# Fitting a nanobody to a nuclear transport factor 2 family protein

How can one binder suit a surface where acidic side chains lie close to oily and aromatic ones? Carboxylates need polar partners to replace the water they lose, while hydrocarbon needs a close-fitting cover. This is the problem posed by a site on a nuclear transport factor 2 family protein from Micrococcaceae.

Target sequence, possibly one domain of the protein: MGKRREERCLDDLQRLIAVEEIKKLKSRYFRALDKKDWDAFAANFTEDIIFDFTESDSGEDVDKLVHHVYRVEGAIQAAEWARDALGDAVTSHHGHMPDIDIVDEESATGIWSLNDQIWFPDGIEFRYSKLEGYGHYEEKYKKVNGVWKVSMAKFVRHHAVWTVRPN

Starting nanobody: EVQLVESGGGLVQPGGSLRLSCAASGFTFDDYSMSWVRQAPGKGLEWVSYILSYTNLTNYADSVKGRFTISRDNSKNTLYLQMNSLRAEDTASYYCAREYFAFGFFDVWGQGTLVTVSS

Predicted structure:
């Protein structure tokens, strides 16, 4: 009797498979973002995803004015915000060392160390050529029709480095 | 030539309303997120609101939430700001701005329209 309960609690293969599927999910999400494939980007999220940016302030304003996007709701809205935010900048997003916890068959959480690099195009009056960001993501995942998707993402920025264009 | 031209400013009593317009020309308006930014006399610039290029997702500074509404009409290349329940601290020059990067870098600005809220 007790071994059957422990064996159900120790469905370890399904847990490990879920962890690997979530790692692939994060990889697809960042690859789509960097490729600016906005349909593929949005497909990684639940329709009602919440992005929480309340702790993502870099500590330095760009030029004289920065508006802070504190919250974006919805997969389509997130893709359109990312498209408009990045414009024609080149990006590289890297997630590291995930701490993934499988809560049940259809829900999970994850914490990812993060760094990103954004290269801004030449020939514009933006004084910076590059932004390097450092922080972590706190995420929730849901399984929708057998597929893991991100249902909430909170970005916590610890540090940002802005590179000024040479004179 | 890329241009943004604001209109609709004026003198209004506290509690009143105004609607600002911004006529855009010289670029594909539909492709750009747009913002309103204001500058009170003797103060720095303060971002007020943005609207995204496609879904019309909007956001507002805390100081104006629930009182101001940003909107756009892409068929008329026009951005709007409906300002309700105006207060003395809303007195400022209001600028329409085109976002180059929609985290607050603006590459095109209008010349501004003055809003004075006074009893």
């Amino acid at each position: 009797m007790g071994k059957r309960r422990e064996e159900r609690c120790l469905d370890d293969l399904q847990r490990l498979i879920a962890v690997e599927e979530i790692k692939k999910l994060k990889s697809r999400y960042f690859r789509a973002l960097d490729k600016k494939d906005w349909d593929a980007f949005a497909a990684n999220f639940t329709e009602d995803i919440i992005f929480d940016f309340t702790e993502s302030d870099s500590g330095e304003d760009v030029d004289k004015l920065v508006h802070h996007v504190y919250r974006v709701e919805g997969a389509i809205q997130a893709a359109e915000w990312a498209r408009d935010a990045l414009g024609d900048a080149v990006t590289s997003h890297h997630g590291h060392m995930p701490d993934i916890d499988i809560v049940d068959e259809e829900s999970a959480t994850g914490i990812w160390s993060l760094n990103d690099q954004i290269w801004f195009p030449d020939g514009i009056e933006f004084r910076y050529s590059k932004l390097e960001g450092y922080g972590h993501y706190e995420e929730k995942y849901k399984k929708v029709n057998g597929v893991w998707k991100v249902s909430m993402a909170k970005f916590v920025r610890h540090h940002a480095v802005w590179t000024v264009r040479p004179n | 030539e890329v241009q943004l031209v604001e209109s609709g400013g004026g003198l209004v009593q506290p509690g009143g309303s105004l609607r600002l317009s911004c006529a855009a020309s010289g670029f594909t308006f539909d492709d750009y997120s747009m913002s309103w930014v204001r500058q009170a006399p003797g103060k720095g610039l303060e971002w007020v609101s943005y609207i995204l290029s496609y879904t019309n997702l909007t956001n507002y500074a805390d100081s104006v939430k629930g009182r101001f509404t940003i909107s756009r009409d892409n068929s008329k290349n026009t951005l709007y700001l409906q300002m309700n329940s105006l207060r003395a601290e809303d007195t400022a020059s209001y600028y329409c701005a085109r976002e180059y990067f929609a985290f607050g870098f603006f590459d095109v600005w209008g010349q501004g329209t003055l809003v004075t809220v006074s009893s």

All structures and binding changes here are computed predictions, not laboratory measurements. Numbering runs sequentially along each chain rather than following an antibody scheme.

At the start, the nanobody's CDR2 loop meets the target helix carrying E80 and D84, while CDR3 reaches target D88 and a hydrophobic patch around F120. Each round mutates the baseline, the best nanobody so far.

## Y50H+F106E

What happens when Y50H+F106E makes two aromatic positions more polar? The variant is predicted to bind worse. In CDR2, Y50 rests against target H67 and V69, whereas histidine only grazes H68 and W81. In CDR3, E106 trades contact with target L65 for a hydrogen bond to H68. The nanobody repositions and loses hydrogen bonds to target E80 and D88, which the new bonding apparently cannot repay.

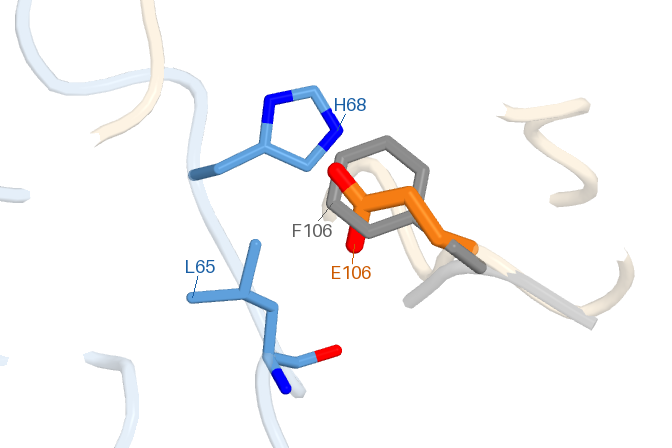
F106E near target L65 and H68, with the old binder laid onto the new pose; in close-ups the old side chain is gray, the new one orange and target residues blue. Here and below, any dashes link polar atoms that lie close in one sampled model; the description keeps to bonds found in a majority of the models.

## S35K+N59P

How does S35K+N59P, in CDR1 and CDR2, fare? Predicted affinity decreases sharply. The original residues only brush target H67, H68 and V69, and the variant cannot be placed reliably. Lysine's bulk or proline's backbone constraint could be responsible.

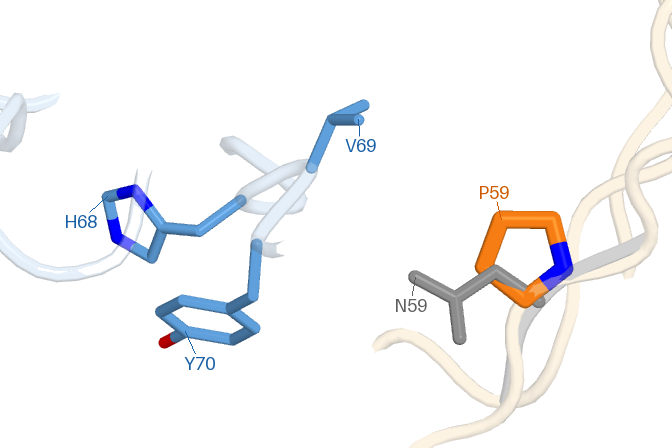
N59P near target H68, V69 and Y70, with the variant laid onto the earlier design's pose.

## S53D+Y100M

What does S53D+Y100M do? Predicted affinity is essentially unchanged, so the baseline stays. S53 in CDR2 hydrogen-bonds to target R83 and D84; aspartate instead puts a negative charge beside D84. In CDR3, methionine gives up Y100's hydrogen bond to target D88 and lies against E125 and F126. Fresh contacts with target W81, I118 and the R71 backbone may offset the losses.

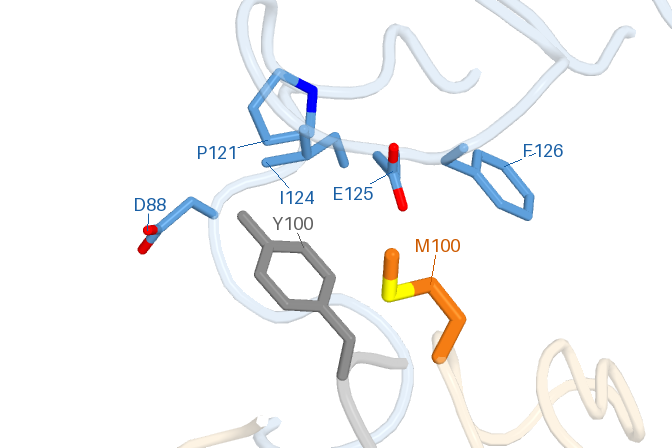
Y100M with target D88, P121, I124, E125 and F126.

## L52N+F106T

What if L52N+F106T replaces two hydrophobic side chains with polar ones? It comes out behind in the prediction. L52 in CDR2 normally covers target E80 and W81, and F106 covers target L65. The variant's placement is uncertain, so lost nonpolar contact is only a plausible explanation.

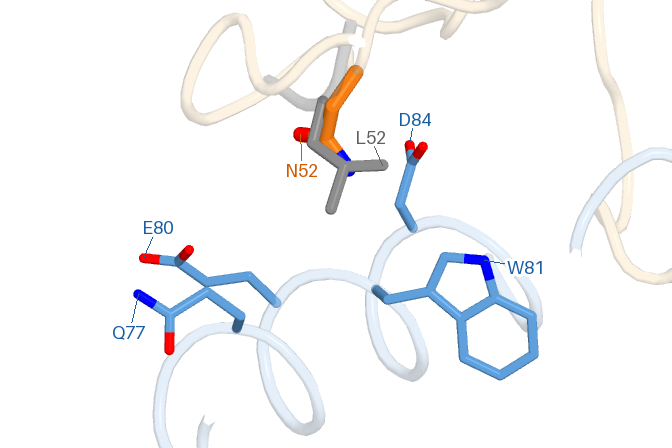
L52N with target Q77, E80, W81 and D84.

## S53N

Can asparagine stand in for serine in S53N? The nanobody is predicted to bind worse. Serine's hydrogen bonds to target R83 and D84 give way to a glancing contact with D84. The binder also moves, losing Y100's bond to target D88. Polarity alone seems insufficient to reproduce the small hydroxyl's geometry.

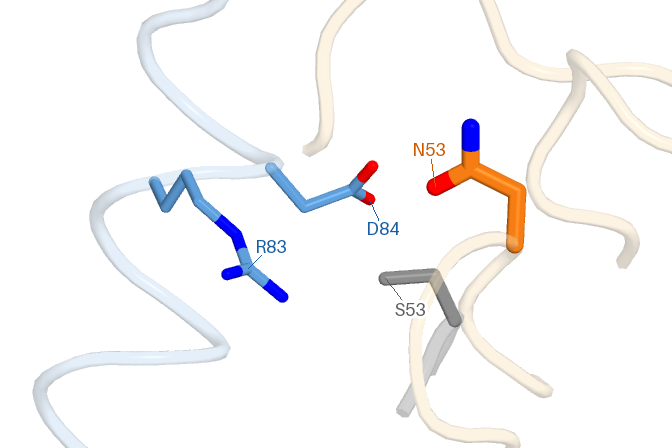
S53N with target R83 and D84.

## S33D

What follows from adding an acid to CDR1 with S33D? Predicted affinity decreases. S33 touches and hydrogen-bonds to target D84, so aspartate would probably bring two carboxylates together. Repulsion is an inference, since the model finds no dependable arrangement for this complex.

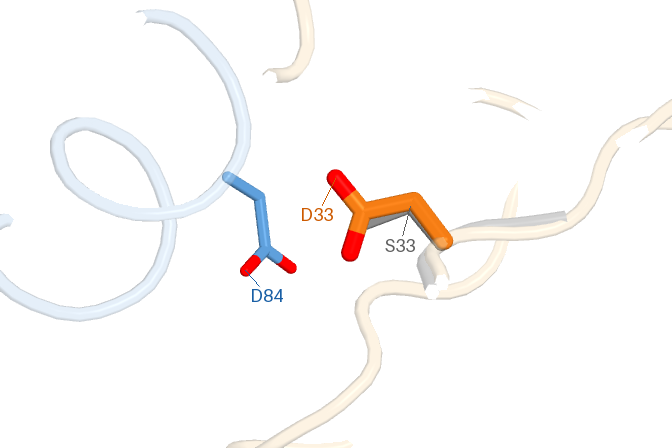
S33D near target D84, with the variant laid onto the earlier design's pose.

## Y100R+F101Y

How does CDR3 respond to Y100R+F101Y? The pair comes out ahead in the prediction and becomes the baseline. Arginine replaces Y100's hydrogen bond to target D88 with a salt bridge. Y101 keeps phenylalanine's contacts with target L86, A89, F120 and I124, and adds its own hydrogen bond to D88. Both changes suit an acid bordering a hydrophobic patch, so neither can take sole credit.

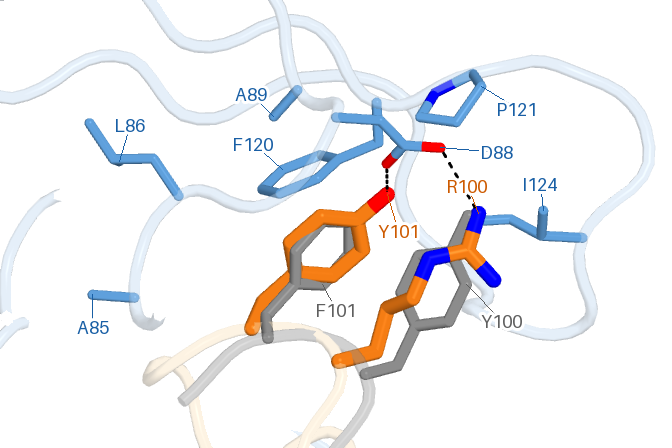
Y100R+F101Y with target A85, L86, D88, A89, F120, P121 and I124.

## Y50A+F106L

What comes of shrinking two rings with Y50A+F106L? This variant is predicted to bind worse. Alanine loses Y50's contact with target V69, while position 106 swaps a faint touch on target H68 for one on L65. Nanobody T55 also loses a hydrogen bond to target E80. The missing tyrosine may matter more, but the pair cannot show that.

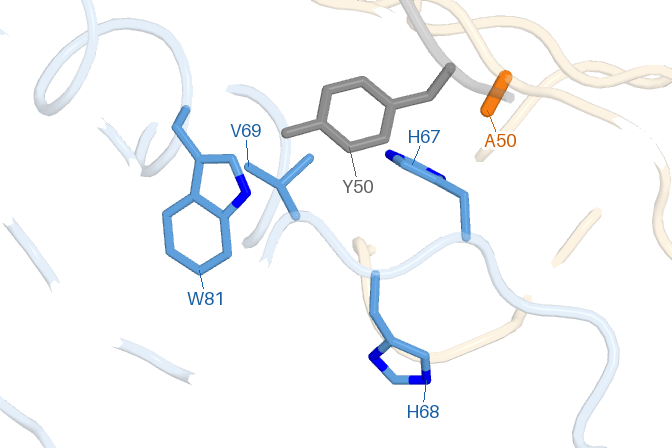
Y50A with target H67, H68, V69 and W81.

## S33Y+R100N

How does S33Y+R100N compare with the baseline? It falls far behind in the prediction. Y33 still touches target D84 but lacks serine's hydrogen bond, and N100 sits against target F126 with no salt bridge to D88. The binder resettles, costing S53 bonds to target R83 and D84. Weakening the hold on both aspartates probably explains the large drop.

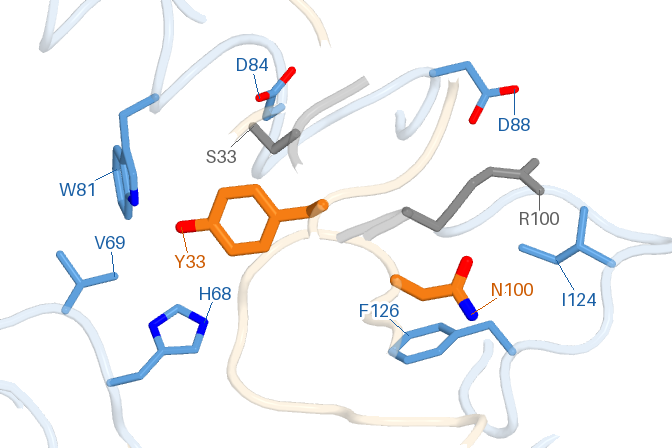
S33Y+R100N with target H68, V69, W81, D84, D88, I124 and F126.

## N59T

What does N59T change in CDR2? Predicted affinity increases, and threonine joins the baseline. N59 has been hydrogen-bonding to the backbone of target H68; T59 instead nestles against V69, and nanobody T55 gains a hydrogen bond to target Q77. Threonine's methyl group plausibly suits the valine, so giving up a hydrogen bond need not hurt.

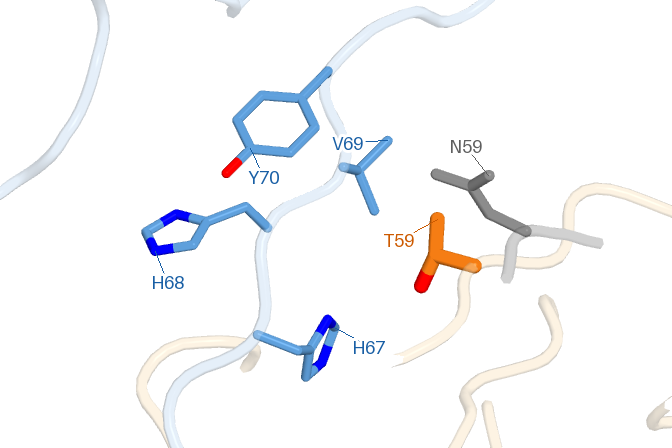
N59T with target H67, H68, V69 and Y70.

## S53K

What about a positive charge, through S53K? Predicted affinity decreases. Lysine hydrogen-bonds to target D84 but forms no salt bridge, and serine's bond to target R83 disappears. The nanobody shifts, and its framework residues L45 and W47 lose contact with target L65 and H67, respectively. A nearby acid does not guarantee a good home for a long, basic side chain.

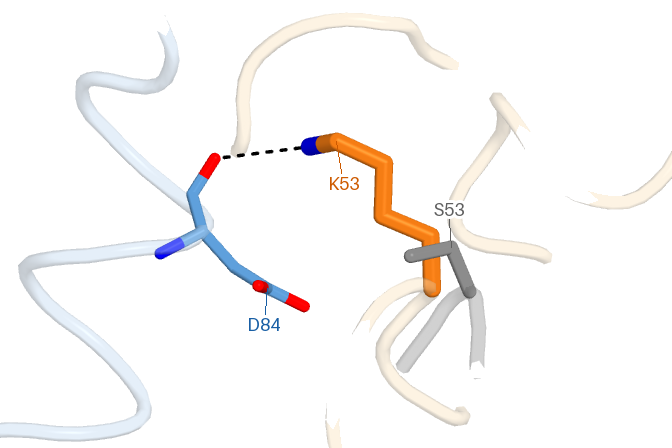
S53K near target D84, with the old binder laid onto the new pose.

## F105I

Is one hydrophobic residue as good as another in F105I? The isoleucine version is predicted to bind worse. F105 in CDR3 spreads across target I124, E125 and F126, while isoleucine reaches only F126. A broad, flat ring likely covers this loop better than a branched chain.

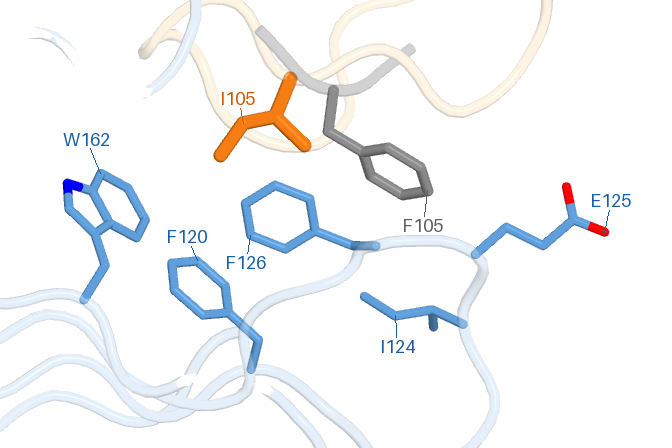
F105I with target F120, I124, E125, F126 and W162.

## N56S+D107E

What is the effect of N56S+D107E, in CDR2 and CDR3? Predicted affinity decreases greatly. Position 56 only skims target Q77 before, and Q77 and E80 after, while neither acid at 107 holds a lasting target contact. Nanobody T55 loses its bond to Q77, but the contacts do not explain so large a fall.

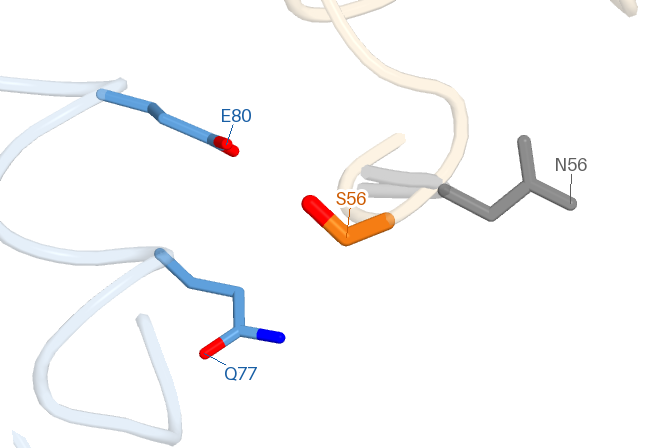
N56S with target Q77 and E80.

## Y54R

What happens when Y54R puts arginine in CDR2? The nanobody is predicted to bind better, and the mutation is carried forward. Like tyrosine, arginine lies against target E80, and nanobody S33 gains a backbone hydrogen bond to target D84. The helix's acids may favor the added positive charge despite target R83 close by, although no salt bridge appears.

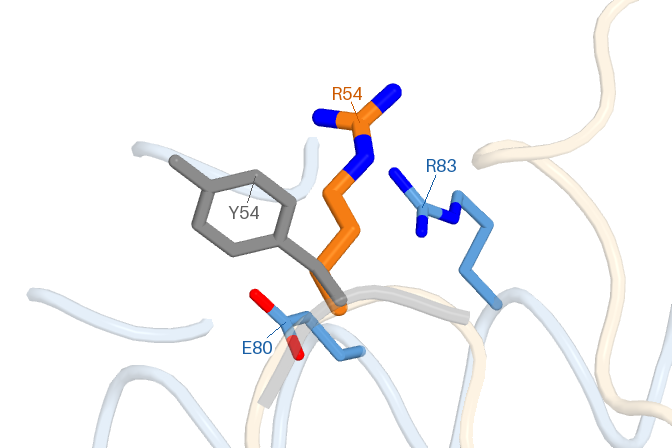
Y54R with target E80 and R83.

## Y50V

Where does Y50V leave the design? It comes out far behind in the prediction. Valine keeps tyrosine's contact with target H67 but misses V69, and nanobody S33 and T55 lose hydrogen bonds to target D84 and Q77, respectively. Together with the histidine and alanine variants, this suggests that the large ring both spans the target loop and supports neighboring contacts.

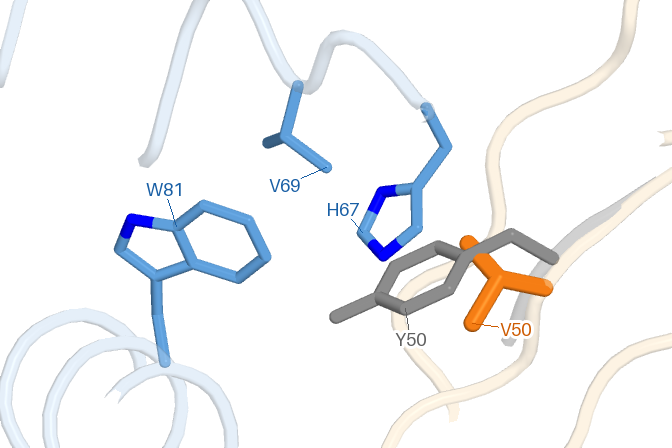
Y50V with target H67, V69 and W81.

## R100Q

Can a neutral amide serve in R100Q? Predicted affinity decreases. The salt bridge to target D88 vanishes, and glutamine finds no consistent partner. Nanobody Y101 also loses contact with target G87. This single mutation supports a role for arginine's charge and reach.

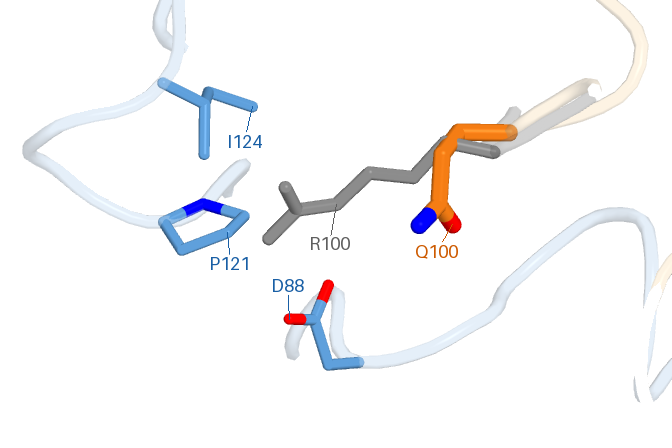
R100Q with target D88, P121 and I124.

## R54K+Y101I

What results from R54K+Y101I? The variant is predicted to bind much worse. Lysine remains near the positive target R83 but loses arginine's contact with E80. Isoleucine touches only target F120 and P121, giving up Y101's hydrogen bond to D88 and its contacts with L86, G87, A89, I124 and F126. That wider loss is the likelier cause, though the mutations are not tested separately.

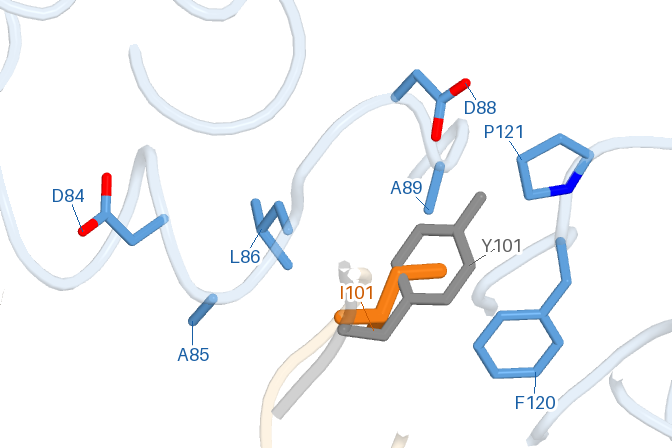
Y101I with target D84, A85, L86, D88, A89, F120 and P121.

## Y54R+N59T+Y100R+F101Y

Which design is best overall? The nanobody carrying Y54R+N59T+Y100R+F101Y is predicted to bind far better than the start, with a confidently modelled interface.

Final nanobody: EVQLVESGGGLVQPGGSLRLSCAASGFTFDDYSMSWVRQAPGKGLEWVSYILSRTNLTTYADSVKGRFTISRDNSKNTLYLQMNSLRAEDTASYYCARERYAFGFFDVWGQGTLVTVSS

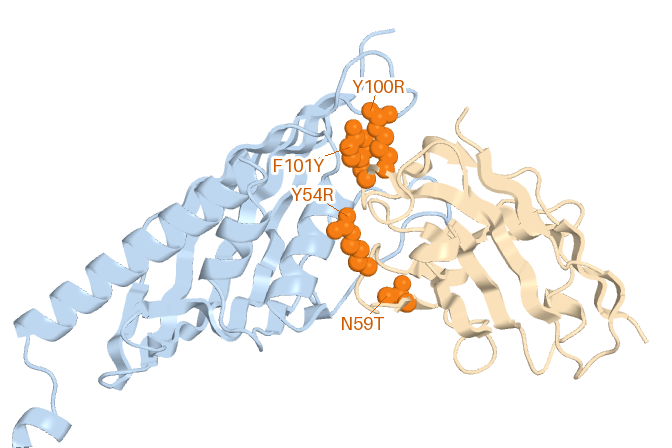
The whole final complex, with the target pale blue, the binder pale orange and side chains that differ from the start as orange spheres.

## What does this target want from a binder?

Along the target helix, the predictions favor small hydroxyl side chains: nanobody S33 and S53 for target D84, and T55 for Q77 and E80. Beside them, L52 covers target W81, and arginine is preferred to tyrosine at 54. Target D88 is best served by nanobody R100 and Y101, which supply a salt bridge and a hydrogen bond.

On the nonpolar surfaces, the predictions favor broad rings. Nanobody Y101 and the never-mutated F103 cover the patch around target F120, F105 covers the loop at F126, and F106 joins the framework against L65. Y50 spans target H67 and V69, with T59 alongside.

The predictions argue against shrinking the rings at 50, 101 and 105, putting an acid or a bulky residue at 33, placing asparagine or lysine at 53, and replacing R100 with a neutral amide. Even conservative mutations with little direct contact call for caution, as N56S+D107E shows.